# Designing a minibinder for a GAF domain

The surface covered by the binder consists of an exposed strand, an arginine-bearing loop, a serine-rich loop and a stretch of histidines and hydrophobic residues. It belongs to a GAF domain-containing protein from Desulfuromonadales.

Target sequence: MTIADFSPHFARTLVATAKKQRLETAATEIAAFFAVTPHEVAFFQVDSRGRSAVFRWPPQAGSTMNIPLKSYGSSLVSATAREERGFINNAFVTTPHLHMFEHVLAEPQQRIPVQKIMSARVSVDGVLRGIIQVCRKGRNRDEAGADFSNDDLLHLEQIAEILARFDL

Starting minibinder, 76 residues: MIEILDYEQDGHDVTLRVRNSNGSIDEFEFDLDEDDEDAEFRVKVRVELDGDYSFVVVTVTDLDTGEKKYFFIYSN

The predicted pose of the binder on its target:
């Protein structure tokens, strides 16, 4: 499916989806577009003062997990917020990072490294509301599949523009 | 391993300073809660390990409800 076909489909799907199910539905549709699983999509919601991002998807058992954004540390989430641009890292396992994506599982299971990731801003009228990430997990680079391209990031940014218009 | 240098709190506003494994110093600012100005919290700050990396966990417990939230700061 091309981005031109996906975009109107994505928008119509979210319009038809009740607020309570929108985030899961969005993650599922995004995962299908990039040929990854829904747990290879992550969404962080930026708080109203822009100081922290709450880890909203994949779902967390029993607690709320936050990442402070007002720092010059090296988290991909804070960099995406600070630099006002999207990022690709196709060698992510060798980059220091919080392993939240690797540890976010609905059931007890083996942790699989995040080999490749892209990260994009979810903004409304220049105001950051969230950060959407798509990764490819694998025990090695080949198992994780293809590198993310600049076109993949552009598509994620276009998808994020649609997503930004919905309450999640 | 990441080291906690200083923790300052003014109401719900927190400033946390750390020394990263490479020796650099970072400062983080965040709110314990943005919605309920009257909420009271117990705050614990600790270093944890995740494989070869260390990070700081700030655990915030609402004293009325017992609900917990966590803030994560990792080493460079």
């Amino acid at each position: 499916m091309t981005i031109a076909d996906f975009s109107p489909h994505f928008a119509r799907t979210l319009v038809a989806t009740a607020k309570k199910q929108r985030l899961e539905t969005a993650a599922t549709e995004i995962a299908a577009f990039f040929a990854v699983t829904p747990h290879e999509v992550a969404f962080f919601q930026v708080d109203s003062r822009g100081r922290s991002a709450v880890f909203r998807w994949p779902p967390q058992a029993g607690s709320t997990m936050n990442i402070p954004l007002k720092s010059y540390g090296s988290s991909l989430v804070s960099a995406t917020a600070r630099e006002e641009r999207g990022f690709i890292n196709n060698a992510f396992v060798t980059t220091p990072h919080l392993h939240m994506f690797e540890h976010v599982l609905a059931e007890p299971q083996q942790r699989i490294p995040v080999q490749k990731i892209m990260s994009a801003r979810v903004s409304v009228d220049g105001v950051l509301r969230g950060i959407i990430q798509v990764c490819r997990k694998g025990r090695n680079r080949d198992e994780a599949g293809a590198d993310f391209s600049n076109d993949d990031l552009l598509h994620l940014e276009q998808i994020a523009e649609i997503l930004a218009r919905f309450d999640l | 391993m990441i080291e906690i240098l200083d923790y300052e709190q003014d109401g719900h506003d927190v400033t946390l300073r750390v020394r990263n494994s490479n020796g650099s110093i970072d400062e983080f600012e965040f709110d314990l809660d943005e919605d309920d100005e009257d909420a009271e919290f117990r705050v614990k700050v600790r270093v944890e390990l995740d494989g070869d990396y260390s990070f700081v966990v700030v655990t915030v417990t609402d004293l009325d409800t017992g609900e917990k939230k966590y803030f994560f700061i990792y080493s460079n």

Nothing here is measured: the structures are computed, and each mutation's effect is inferred from the modelled interface. Every variant is made from the running best and compared with it.

## The edge strand and flanking loops

The E34D change seems to do nothing to predicted binding. In a binder loop, E34 hydrogen-bonds to the side chain and backbone of target S48, close to the like charge of target D47. The shorter aspartate keeps both bonds and that acidic neighbor, so the starting design remains the running best.

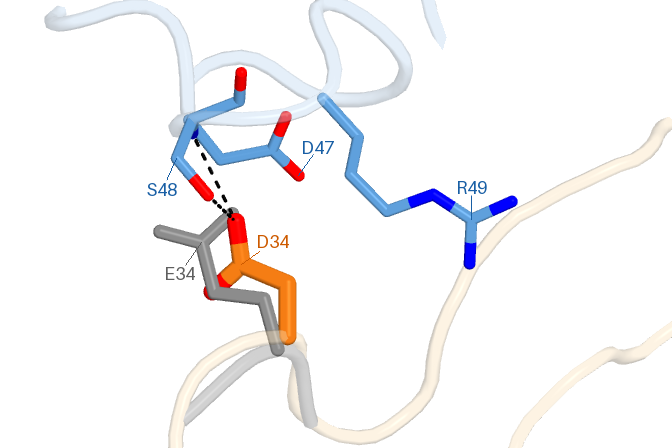
E34D beside target D47, S48 and R49, with the old side chain gray, the new one orange and target residues blue. Each close-up shows one of several predicted models, with close polar atoms joined by dashes; the discussion ignores those that don't recur across predictions.

When you put Y70Q, F72N and N76F into the binder, predicted affinity falls sharply. Binder Y70 and F72 pair through their backbones with the target strand at T64 and N66, and F72 lies against target M65 and L98. Binder N76 only grazes the target. The variant has no reliable placement and is dropped. Losing hydrophobic contact at 72 is a plausible cause, but no mutation is isolated.

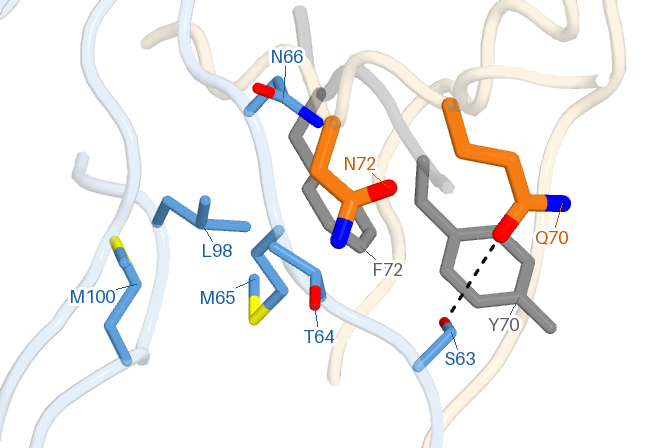
F72N and Y70Q with target S63 to N66, L98 and M100.

Carrying K69N, the binder is expected to attach far less firmly. The lysine rests against target T64, whereas the asparagine variant cannot be placed with confidence and is discarded. One lost contact hardly explains so much; asparagine's poor fit to strands may contribute.

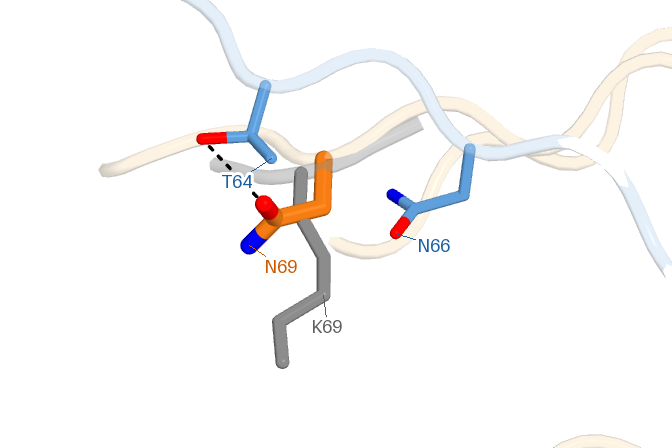
K69N near target T64 and N66.

With N76L introduced, predicted affinity holds steady. The binder's terminal asparagine brushes target S74 and P96. Leucine settles against S74, and a salt bridge appears between binder E29 and target R51, but these bring no net gain and the mutation is not kept.

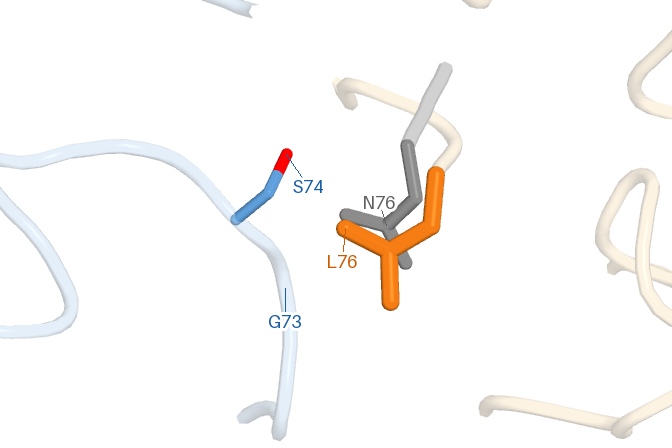
N76L beside target G73 and S74.

## The histidine-bearing stretch

The Y74Q mutation boosts predicted affinity and gives a new running best. The binder's tyrosine lies against target S75 and P96 to L98, hydrogen-bonding to the backbone of target S74 and S75. Glutamine retains most of that packing, bonds to the backbone of target P96 and L98, and pairs its own backbone with target S74. Its flexible amide probably suits these exposed backbone groups better than a ring does.

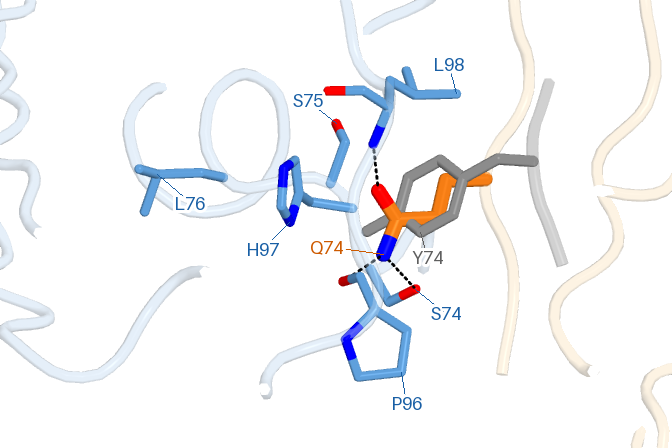
Y74Q among target S74, S75, L76, P96, H97 and L98.

The D50E change appears to leave modelled binding as it is. Both acids touch and hydrogen-bond to target H99, suggesting that either length can reach it. The running best keeps D50.

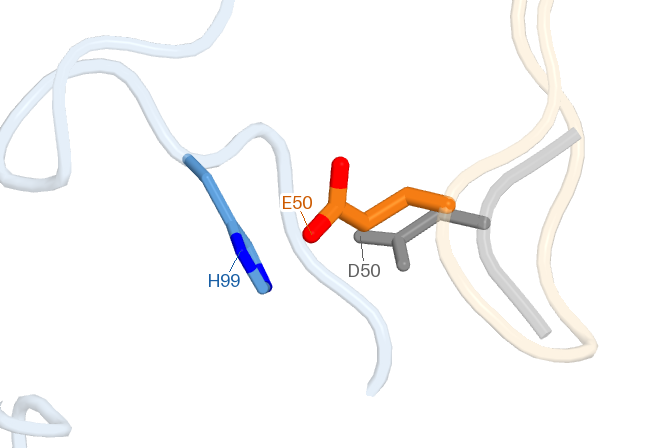
D50E beside target H99.

## From the arginine loop to the serine loop

When you put E34R into the binder, predicted affinity falls. Arginine removes the charge conflict with target D47, but gives up the hydrogen bonds to target S48 and the R49 backbone, and merely leans on R49. Those bonds seem to outweigh the repulsion, so E34 stays.

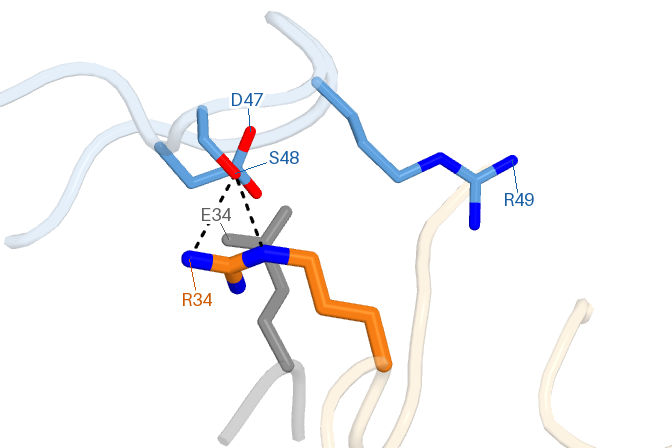
E34R with target D47, S48 and R49.

Carrying Y70L, the binder should attach with about equal firmness, by prediction. Leucine touches target S63 as tyrosine does and preserves the backbone bonds to target T64 and N66. This position apparently works through its main chain and needs no ring. The running best is unchanged.

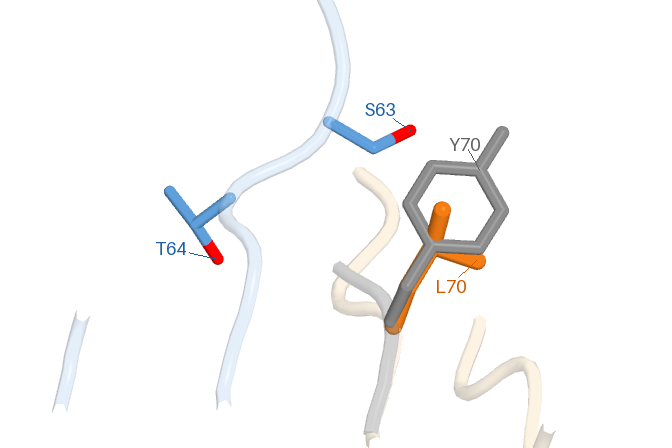
Y70L beside target S63 and T64.

With S75G introduced into the binder, predicted affinity rises, and this variant becomes the running best. Serine and glycine both make a backbone hydrogen bond to target S74, so the contacts do not explain the gain. Glycine may let the binder's tail bend more comfortably.

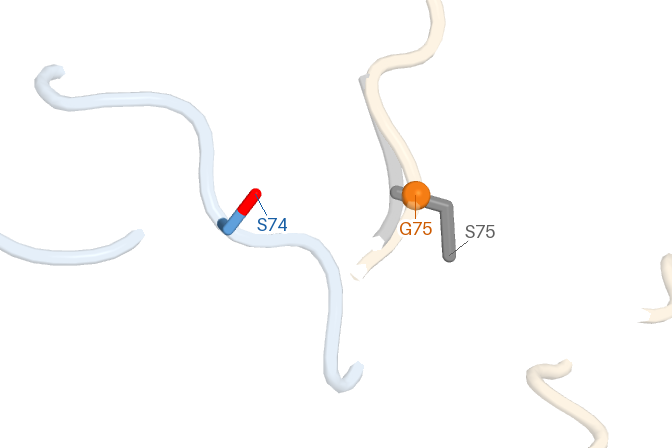
Binder S75G beside target S74.

## The sheet and its rim

Together, Y53M, K69L and F72M severely compromise predicted affinity. In the running best, binder Y53 covers target P96 and H97, K69 touches target T64, and F72 nestles against target M65, L98 and M100. The variant yields no dependable complex and is set aside. The replacements are all hydrophobic, which hints that shape matters too, though none can be blamed individually.

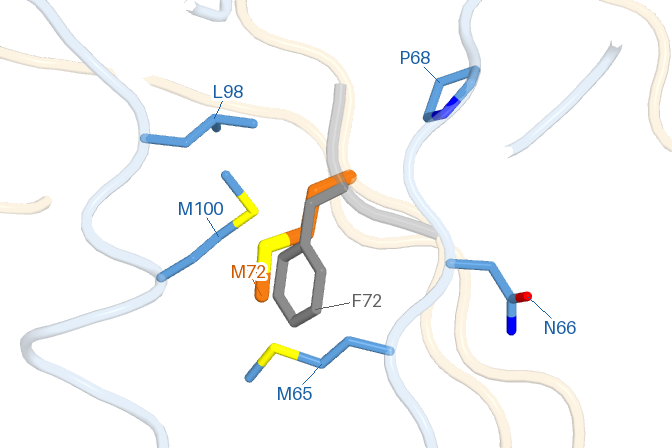
F72M with target M65, N66, P68, L98 and M100.

The F30Y change seems to hurt predicted binding badly and is not kept. The binder's phenylalanine sits against target P68. Tyrosine instead contacts target R51 and S52, hydrogen-bonding to S52, while binder D13 loses its salt bridges to target R49 and R51. The hydroxyl probably draws the ring away from the proline and disturbs the nearby charge pairs.

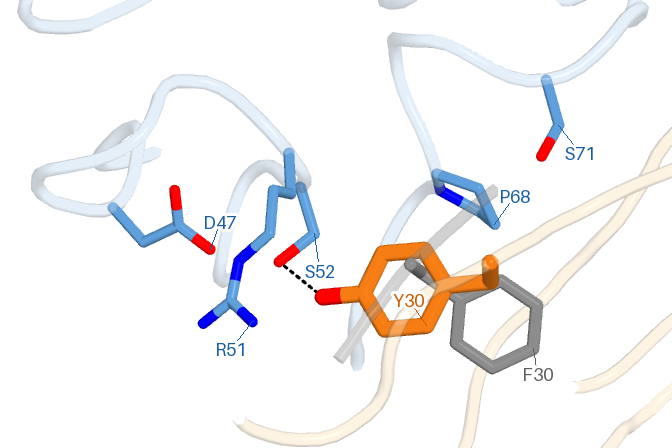
F30Y among target D47, R51, S52, P68 and S71.

When you put E34D, Y53K and K68R into the binder, predicted affinity drops, so the running best stands. Binder D34 still bonds to target S48, and R68 keeps the backbone pairing with target T64. Binder K53 touches target P96 but loses the tyrosine's contact with H97. Since E34D alone is neutral in the starting design, suspicion falls on the other two, without separating them.

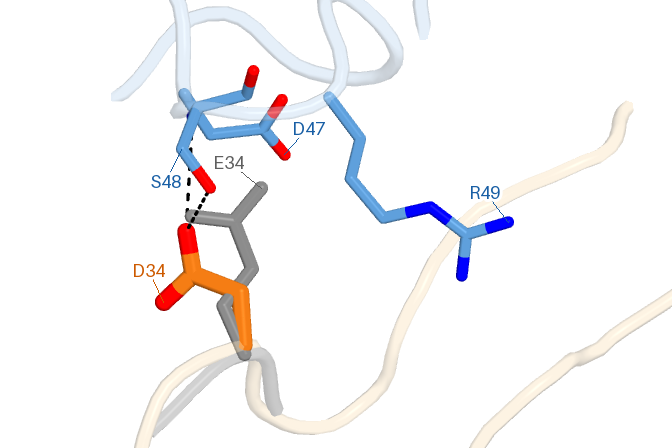
E34D with target D47, S48 and R49.

Carrying F71I, the binder is predicted to attach much less firmly. Its phenylalanine spans target N66 and P68, and with isoleucine no trustworthy arrangement emerges. A smaller, branched side chain probably cannot replace the flat ring, so F71 stays.

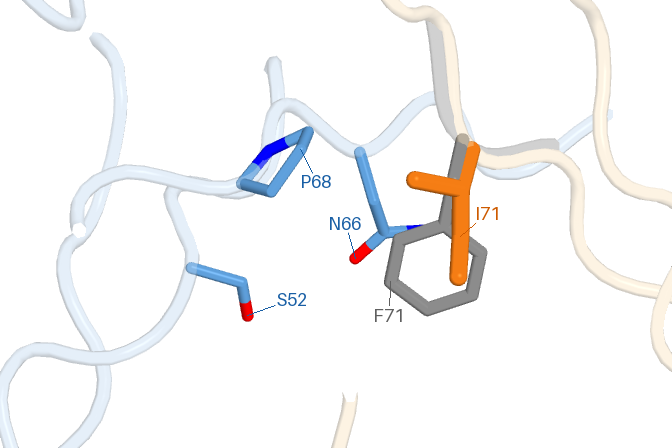
F71I near target S52, N66 and P68.

With F55Y, Y70L and N76Q introduced, predicted affinity rises, and all three enter the running best. Each keeps its predecessor's contacts: binder Y55 with target L98, L70 with the target strand, and Q76 with the backbone of target Y72. New backbone bonds join binder E29 to target K70 and binder G75 to target S74, while binder K69 leaves target T64. The added bonds may explain the gain, but no single mutation can claim it.

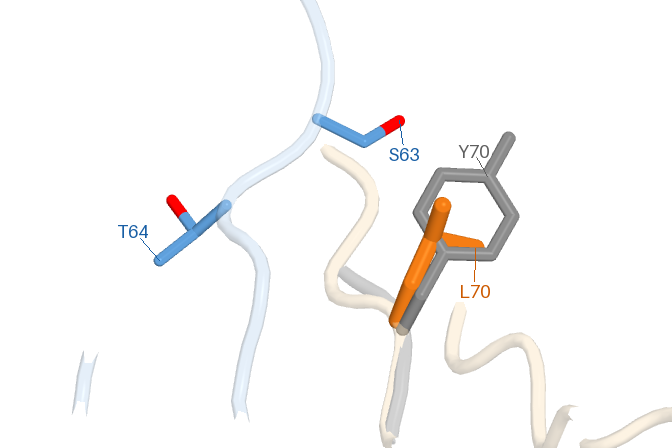
Y70L beside target S63 and T64.

The combination of E34P, G51R and Y53L lowers predicted affinity and is not adopted. Proline retains a backbone bond to target S48 but has no carboxylate to offer. Binder position 51 makes no stable contact with either side chain. Leucine at 53 shifts from target P96 and H97 to H99, and binder E29 and D31 lose their salt bridges to target R51. Any of these losses could contribute.

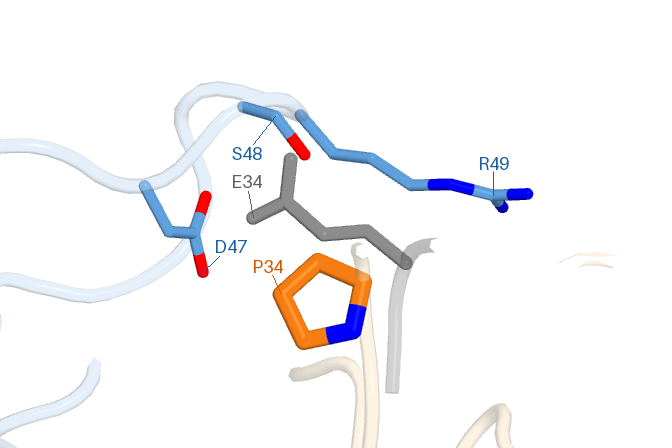
E34P with target D47, S48 and R49.

## The whole interface

The best design overall carries F55Y, Y70L, Y74Q, S75G and N76Q. Its modelled interface is confident, and it is predicted to bind far better than the start.

Final sequence: MIEILDYEQDGHDVTLRVRNSNGSIDEFEFDLDEDDEDAEFRVKVRVELDGDYSYVVVTVTDLDTGEKKLFFIQGQ

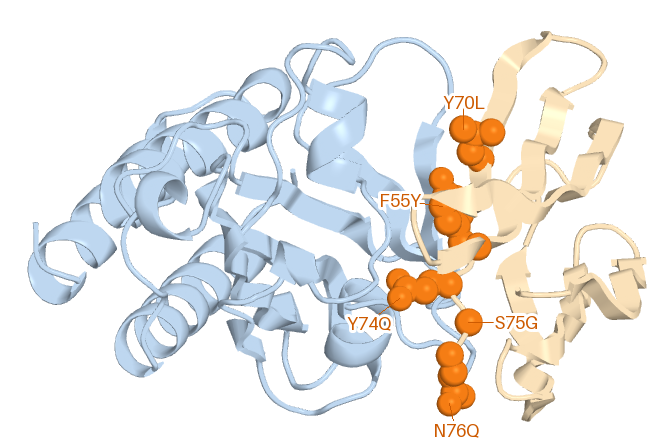
The final complex, with the target pale blue, the binder pale orange and side chains that differ from the start as orange spheres.

The predictions favor a binder strand whose positions 68, 70 and 72 pair with target T64 and N66, with leucine or tyrosine at 70. They favor phenylalanines at binder 30 and 71 against target P68, another at 72 against target M65 and L98, and aromatic rings at 53 and 55 over target P96 to L98. The evidence for 53 and 72 comes only from combined mutations.

Around this core, the predictions favor acids: binder D13, E29 and D31 facing the target's arginines, and aspartate or glutamate at 34 and 50 for target S48 and H99. The binder's tail does best with glutamine at 74 bonding to the target backbone, followed by glycine. The predictions argue against tyrosine at binder 30, arginine at 34, asparagine at 69 and isoleucine at 71.